# Reshaping a nanobody against a glutaredoxin domain

The target was a glutaredoxin domain-containing protein from Verrucomicrobiota. The site centred on a helix and the loop following it, with the target's C-terminal region along one edge.

Target sequence: MHRNTPTLYIQSGSHACREAMAFFAQHGVSLDVRKVDDSPQNLQRLLEVTEQTETPTFVYKDCIITDFTIEEFLDEIQTYPDILRDLGLSLEALED

Starting nanobody: QVQLVESGGGLVQPGGSLRLSCAASGITFSLSSSGWYRQAPGKQRELVARSTASGRADYADSVKGRFTISRDNDKSTVYLQMNSLKPEDTAVYYCNINYFDERRDQLYDSWGQGTQVTVSS

Modelled complex:
């Protein structure tokens, strides 16, 4: 188990969370998925790390992307080229 | 439950070929992404080849031009065709599948048990 796996905070019944999980799975991005609606510890951690509680929220190294659609995620993650590389994502792959 | 069955490994001479297979069950395979990783003794597991759900492939530099990843959605199987094998390709090869199951609201990151590939004269 490597500690450099991205964390995705989600809640049940959220369309945006389901779309995010499907996207990451289809593009081969392994995640540590944490549900906040059934774990006070996950909700508290989300608040401590990101200072907010919206979902989906992606956390990896110094990159925090909150309350996103996949389009918004892609726009923001482009400003983190090292993280894109770590995830195995490229602009060409994302145009699929 | 996601189940993976790997096959196709073995002993082969340098320059030879092998085809690895990884059959997946319990998922909608066409919505999954797949990869092949390998681990030699004393080394870290490394990516060899990866395929997105749509079939877009990426390769480690060390295997480009020699290895090909492919998918057969009808058989729920991902393959690794390995040509021009070298002793440095000797490793245990692992299949990896990522899949989000909307009905169960569950993300799967599943690994096979590994298959040994040995390239030796």
């Amino acid at each position: 188990m490597h500690r450099n796996t991205p964390t995705l905070y989600i809640q049940s019944g959220s369309h945006a969370c389901r779309e995010a999980m499907a996207f990451f799975a289809q593009h081969g991005v392994s995640l540590d998925v944490r549900k906040v609606d059934d774990s006070p510890q996950n909700l508290q951690r989300l608040l401590e790390v990101t200072e907010q509680t919206e979902t989906p929220t992606f956390v990896y190294k110094d990159c925090i992307i909150t309350d996103f659609t996949i389009e918004e995620f892609l726009d923001e993650i482009q400003t983190y080229p090292d993280i894109l590389r770590d995830l195995g994502l490229s602009l060409e792959a994302l145009e699929d | 439950q996601v189940q993976l069955v790997e096959s196709g490994g073995g002993l082969v001479q340098p320059g030879g070929s092998l085809r690895l297979s990884c059959a997946a069950s319990g998922i909608t395979f066409s919505l999954s992404s797949s990869g092949w990783y390998r681990q030699a003794p004393g080394k870290q597991r490394e990516l060899v080849a990866r395929s997105t759900a749509s079939g877009r492939a990426d390769y480690a530099d060390s295997v480009k031009g020699r290895f090909t990843i492919s998918r057969d959605n009808d058989k729920s199987t991902v393959y690794l065709q390995m040509n021009s094998l070298k002793p440095e390709d000797t490793a245990v090869y692992y299949c990896n599948i990522n899949y989000f199951d909307e009905r169960r609201d569950q993300l799967y990151d599943s690994w096979g048990q590994g298959t040994q590939v040995t390239v030796s004269s």

Numbering runs sequentially along each chain, without an antibody scheme. Every structure and binding outcome here was computed rather than measured.

## The edges of the site

The first mutant, R to K at position 56 with D to G at position 109, was predicted to bind far more loosely than the starting design, which remained the running best. In CDR2, R56 had formed a salt bridge with target E92 and packed against A93; in CDR3, D109 had hydrogen-bonded to target S30. Lysine keeps the charge and glycine removes a side chain, but without a reliable pose I could not trace either effect.

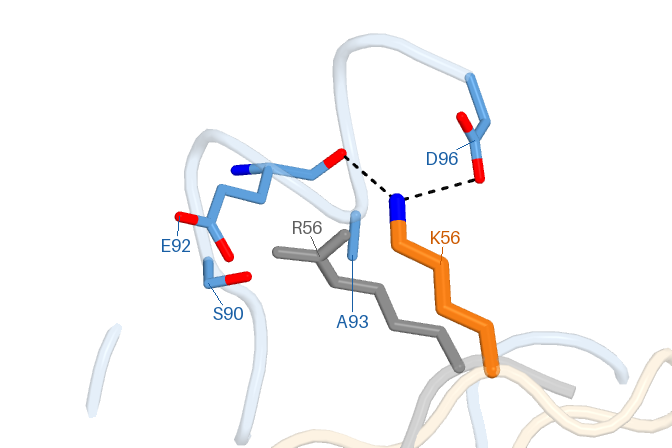
R to K at position 56, with the old side chain gray, the new one orange, and target residues including E92, A93 and D96 blue. Only one of the repeated predictions is pictured each time, with dashes for its possible hydrogen bonds; only those that persist from model to model count as bonds in the text.

Comparing L to F at position 31 plus R to K at position 50 with the running best, the predicted advantage went to the running best. Binder L31, in CDR1, had only grazed target Q26, while R50, in CDR2, had rested against target G88. The mutant could not be placed confidently, leaving the cause open.

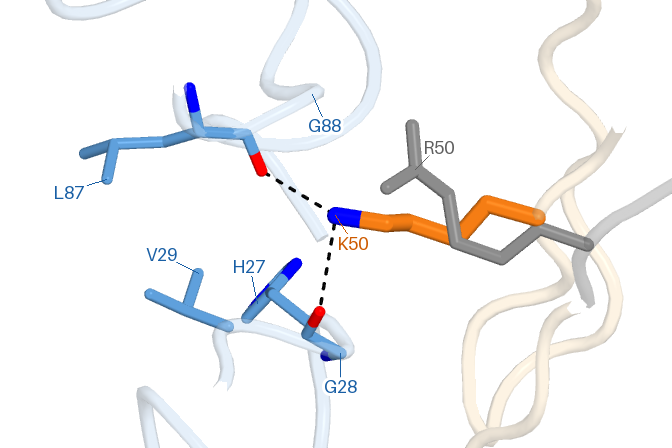
R to K at position 50, near target G28, L87 and G88.

## CDR3 on the helix, with CDR2 alongside

With D to E at position 105 and L to M at position 107 in place, the binder was expected to bind better, and this became the running best. E105 kept the aspartate's salt bridge to target R18, adding packing against that arginine and a hydrogen bond to the target's G13 backbone. Leucine had touched target A25 and L31; methionine lay across M21, A25 and V33. The longer, more flexible side chains probably fitted this surface better, though neither was tested alone.

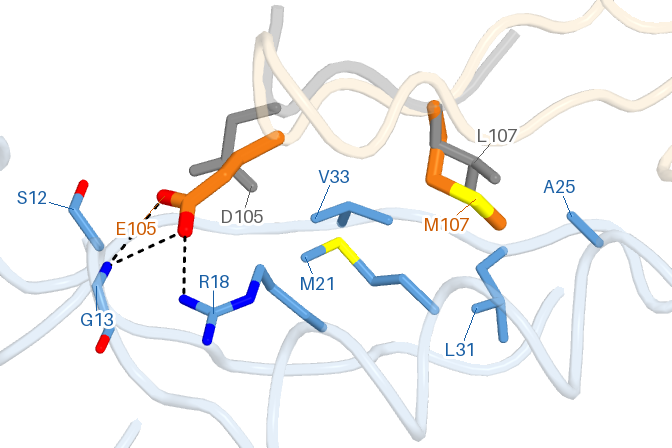
D to E at position 105 and L to M at position 107, with target G13, R18, M21, A25 and V33.

As a variant of the running best, R to Q at position 50 with F to M at position 100 was a far weaker binder in the prediction. By then R50 was hydrogen-bonding to the backbone of target G28 and L87, and F100 covered target R18, M21 and A22. No trustworthy pose emerged; losing arginine's reach, the aromatic ring or both could have been responsible.

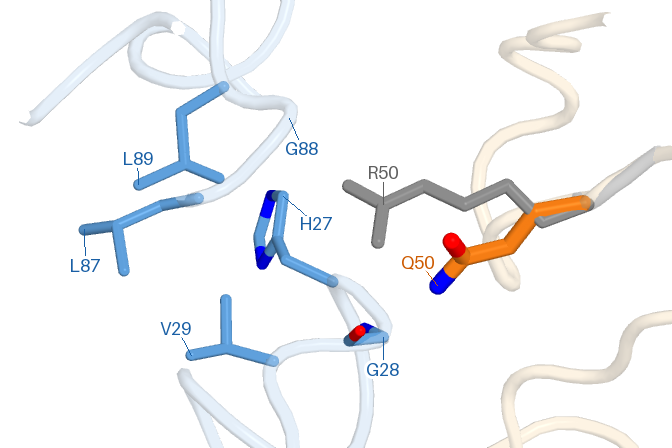
R to Q at position 50, overlaid on the earlier pose near target G28, L87 and G88.

Checked in silico, T to M at position 52 with F to I at position 100 looked like a downgrade. M52 packed against target H27 as threonine had. I100 kept target M21 and A22 but traded R18 for A25. Binder R50 also let go of target G28, L87 and G88, and gains elsewhere in CDR3 apparently did not compensate.

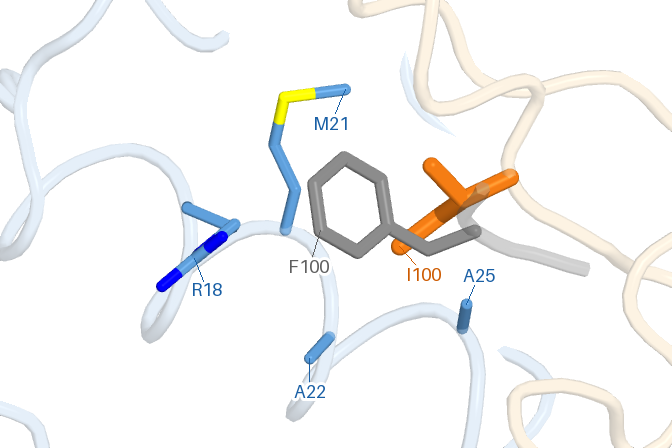
F to I at position 100, against target R18, M21, A22 and A25.

## Around the helix ends

The mutant with L to T at position 31 and S to Y at position 32 was flagged computationally as probably far looser than the running best. Before and after, these CDR1 positions merely brushed target Q26 and A25, which explained little. The harm may have been indirect: binder S33 and R50 lost their packing on target Q26 and G88, and R56 lost its hydrogen bond to the target's E92 backbone.

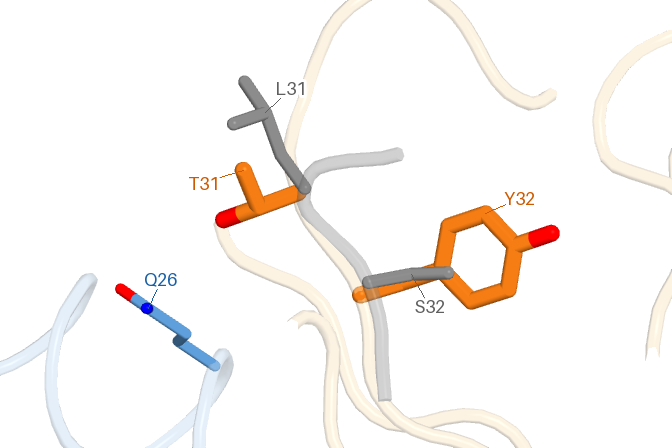
L to T at position 31 and S to Y at position 32, beside target Q26.

Against L to F at position 31 with S to V at position 33, the running best held a large predicted advantage. Binder S33 had hydrogen-bonded to the backbone of target A25 and G28. Valine has no hydroxyl to offer there, a plausible explanation, although the pose was uncertain and position 31 changed too.

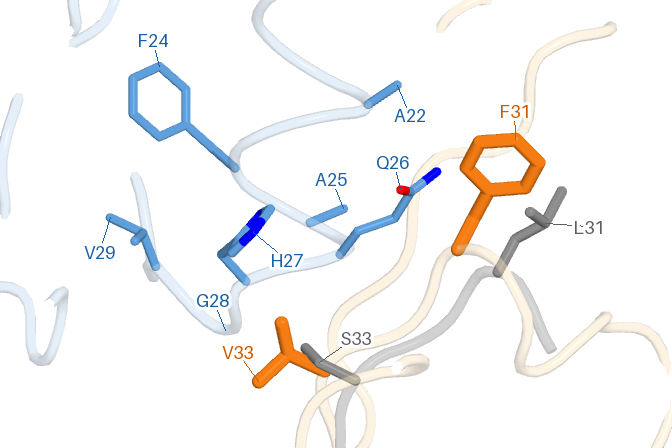
S to V at position 33 and L to F at position 31, overlaid on the earlier pose near target A25, Q26 and G28.

With R to G at position 50 and E to H at position 105, the binder was expected to bind much worse. Glycine removed the side chain that had reached target G28 and L87, and histidine lacks the negative charge that had paired with target R18. Either loss could have mattered, and the model found no convincing placement.

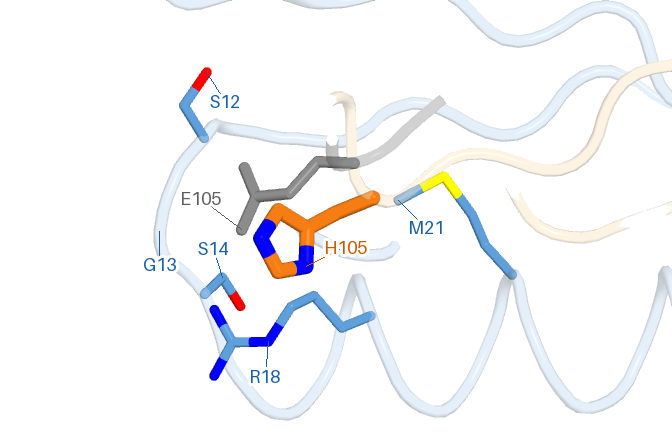
E to H at position 105, overlaid on the earlier pose near target G13, R18 and M21.

## The target's C-terminal edge

The variant carrying R to I at position 56 and Y to S at position 99 was modelled as a stronger binder and became the running best. R56 had contacted target E92 and A93 and formed a salt bridge with D96; isoleucine kept only A93. Position 99 skimmed target A25 either way. Elsewhere, binder S33 gained a backbone-to-backbone hydrogen bond with target A25 and M107 reached target F24, while R50 lost its bond to target L87. I suspected better seating on the helix, but could not assign it to either mutation.

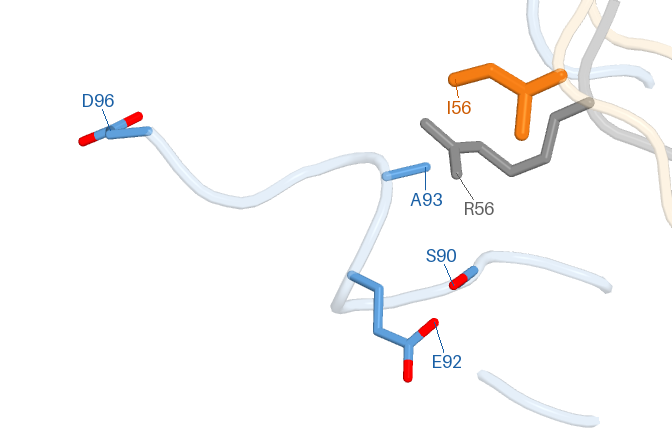
R to I at position 56, near target E92, A93 and D96.

## The helix face and its following loop

On calculation, N to S at position 98 with F to V at position 100 looked like a severe downgrade. N98 had rested on target G28, and F100 on target R18, M21 and A22. Both replacements were smaller and presumably covered less surface, though no dependable pose confirmed this.

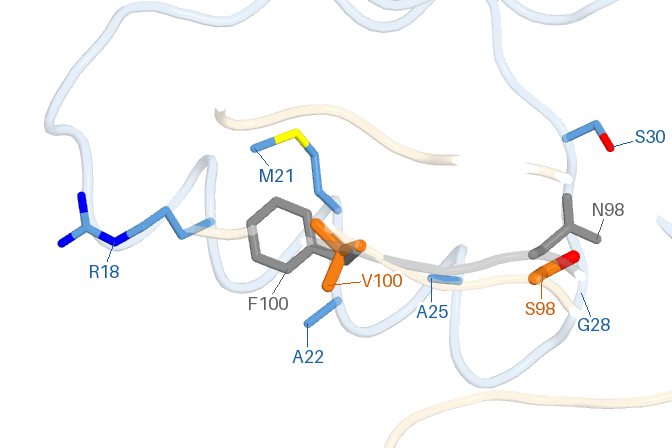
N to S at position 98 and F to V at position 100, with target R18, M21, A22 and G28.

The prediction marked T to D at position 28 with N to W at position 98 as probably tighter, and this mutant became the running best. Where asparagine had touched only target G28, tryptophan spread over A25, G28, V29, S30 and L31 and hydrogen-bonded to the backbone of F24 and V29. The backbone of binder S30 also gained a hydrogen bond to target Q26, as S33 lost its packing there. Binder position 28 made no persistent contact either way, so the broad indole with its NH donor seemed the likelier contributor, though it was not isolated.

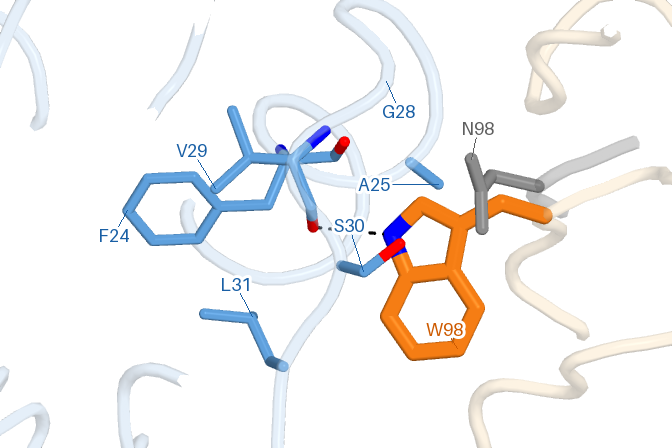
N to W at position 98, with target F24, A25 and G28 through L31.

Between the running best and F to G at position 100 with R to K at position 104, predicted binding heavily favored the running best. R104 had scarcely met target K35, whereas glycine removed the whole ring that had covered the target helix. That made position 100 my suspect, though the pose was unresolved.

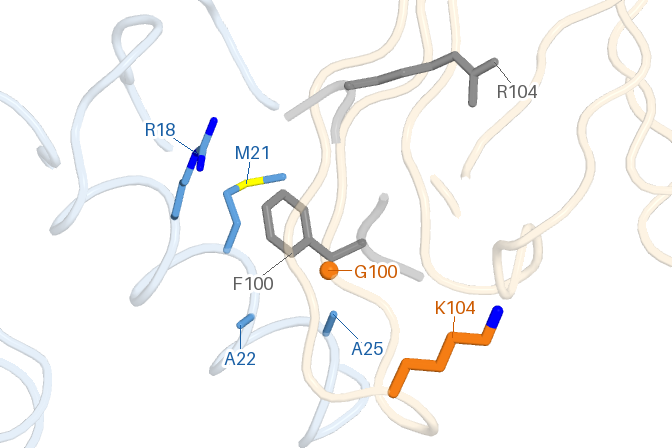
F to G at position 100 and R to K at position 104, with target R18, M21, A22 and A25.

With W to H at position 98 and E to D at position 105, the binder plausibly bound worse, according to the model. Histidine hydrogen-bonded to target S30 but lost tryptophan's backbone bonds and its packing on target V29 and L31. Aspartate kept the bond to target G13 and the R18 salt bridge, while packing on M21 instead of R18. Reduced loop coverage probably contributed.

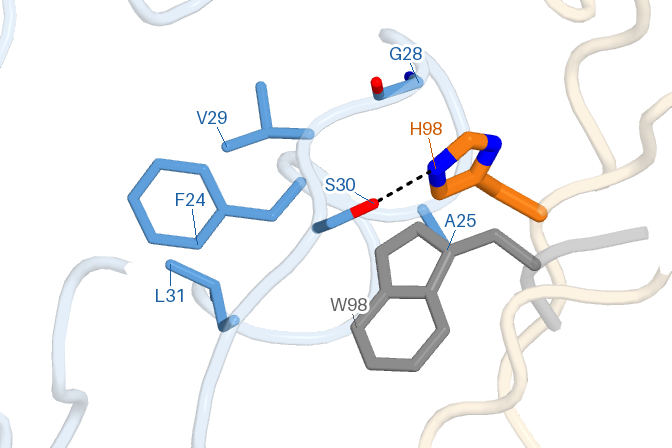
W to H at position 98, with target F24, A25 and G28 through L31.

As a variant of the running best, W to I at position 98 with F to Y at position 100 was a weaker predicted binder. Isoleucine retained much of the loop packing, but its side chain cannot hydrogen-bond, and it missed target L31. Tyrosine kept target M21 and A22 but lost R18. New hydrogen bonds from binder R50, R104 and D109 apparently fell short of compensating.

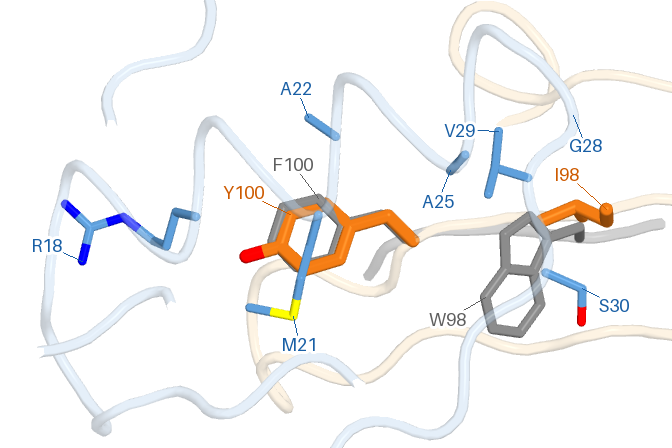
W to I at position 98 and F to Y at position 100, with target R18, M21, A22, G28 and S30.

Checked computationally, W to G at position 98 with E to G at position 105 looked like a major downgrade. The mutations removed both the indole on the target loop and the carboxylate paired with target R18. The mutant had no credible pose, consistent with losing anchors at both ends of the helix.

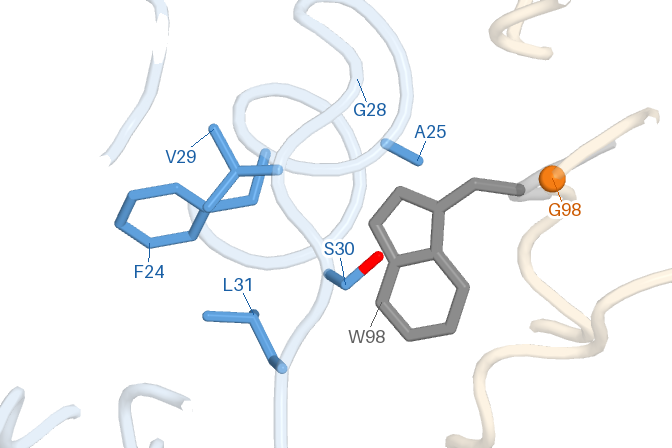
W to G at position 98, with target F24, A25 and G28 through L31.

The pairing of S to G at position 33 with M to A at position 107 was predicted to be much looser than the running best. Glycine lacked serine's hydroxyl for the target backbone, and alanine was presumably too short to span target M21, F24, A25, L31 and V33 as methionine had. The placement was too uncertain to show new contacts.

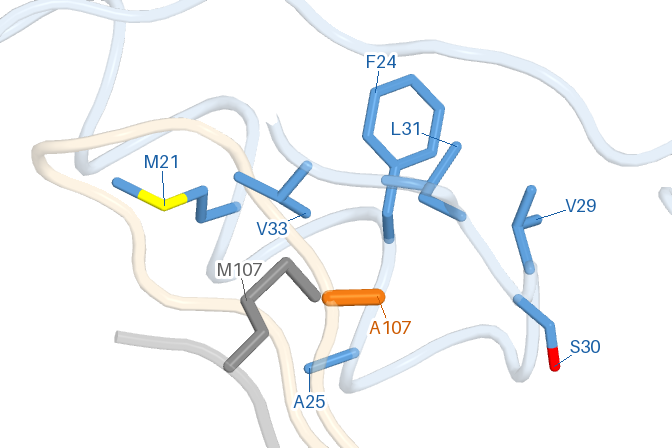
M to A at position 107, overlaid on the earlier pose near target M21, F24, A25, L31 and V33.

## The whole interface

The overall best design carried T to D at position 28, R to I at 56, N to W at 98, Y to S at 99, D to E at 105 and L to M at 107. It was predicted to bind far better than the start, with a confidently modelled interface.

Final nanobody: QVQLVESGGGLVQPGGSLRLSCAASGIDFSLSSSGWYRQAPGKQRELVARSTASGIADYADSVKGRFTISRDNDKSTVYLQMNSLKPEDTAVYYCNIWSFDERREQMYDSWGQGTQVTVSS

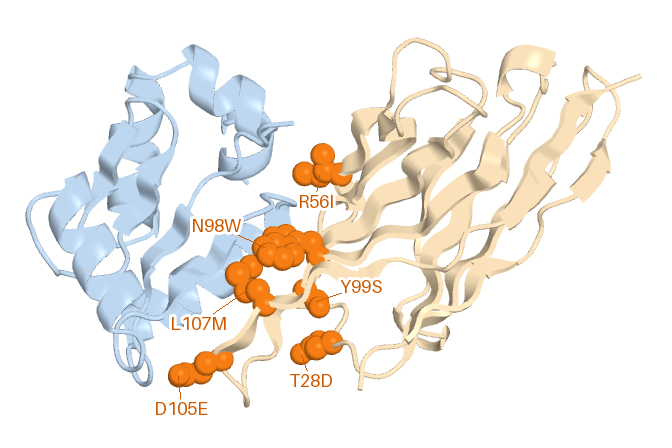
The final complex, with the target pale blue, the binder pale orange and side chains that differ from the start as orange spheres.

The predictions favored a CDR3 that covered the target's helix and following loop: tryptophan at 98 for packing and backbone hydrogen bonds, phenylalanine at 100 over target R18, M21 and A22, glutamate at 105 paired with target R18, and flexible, hydrophobic methionine at 107. Serine at 33 and arginine at 50 supplied hydrogen bonds to the target backbone, supported by binder S30, T52 and A53 around target Q26 and H27. A salt bridge from position 56 appeared dispensable.

With the caveat that mutations always came in pairs, the predictions disfavored replacing the aromatics at 98 and 100, removing the charge at 105, truncating 107, substituting S33 or R50, or disturbing binder positions 31 and 32 despite their marginal contacts.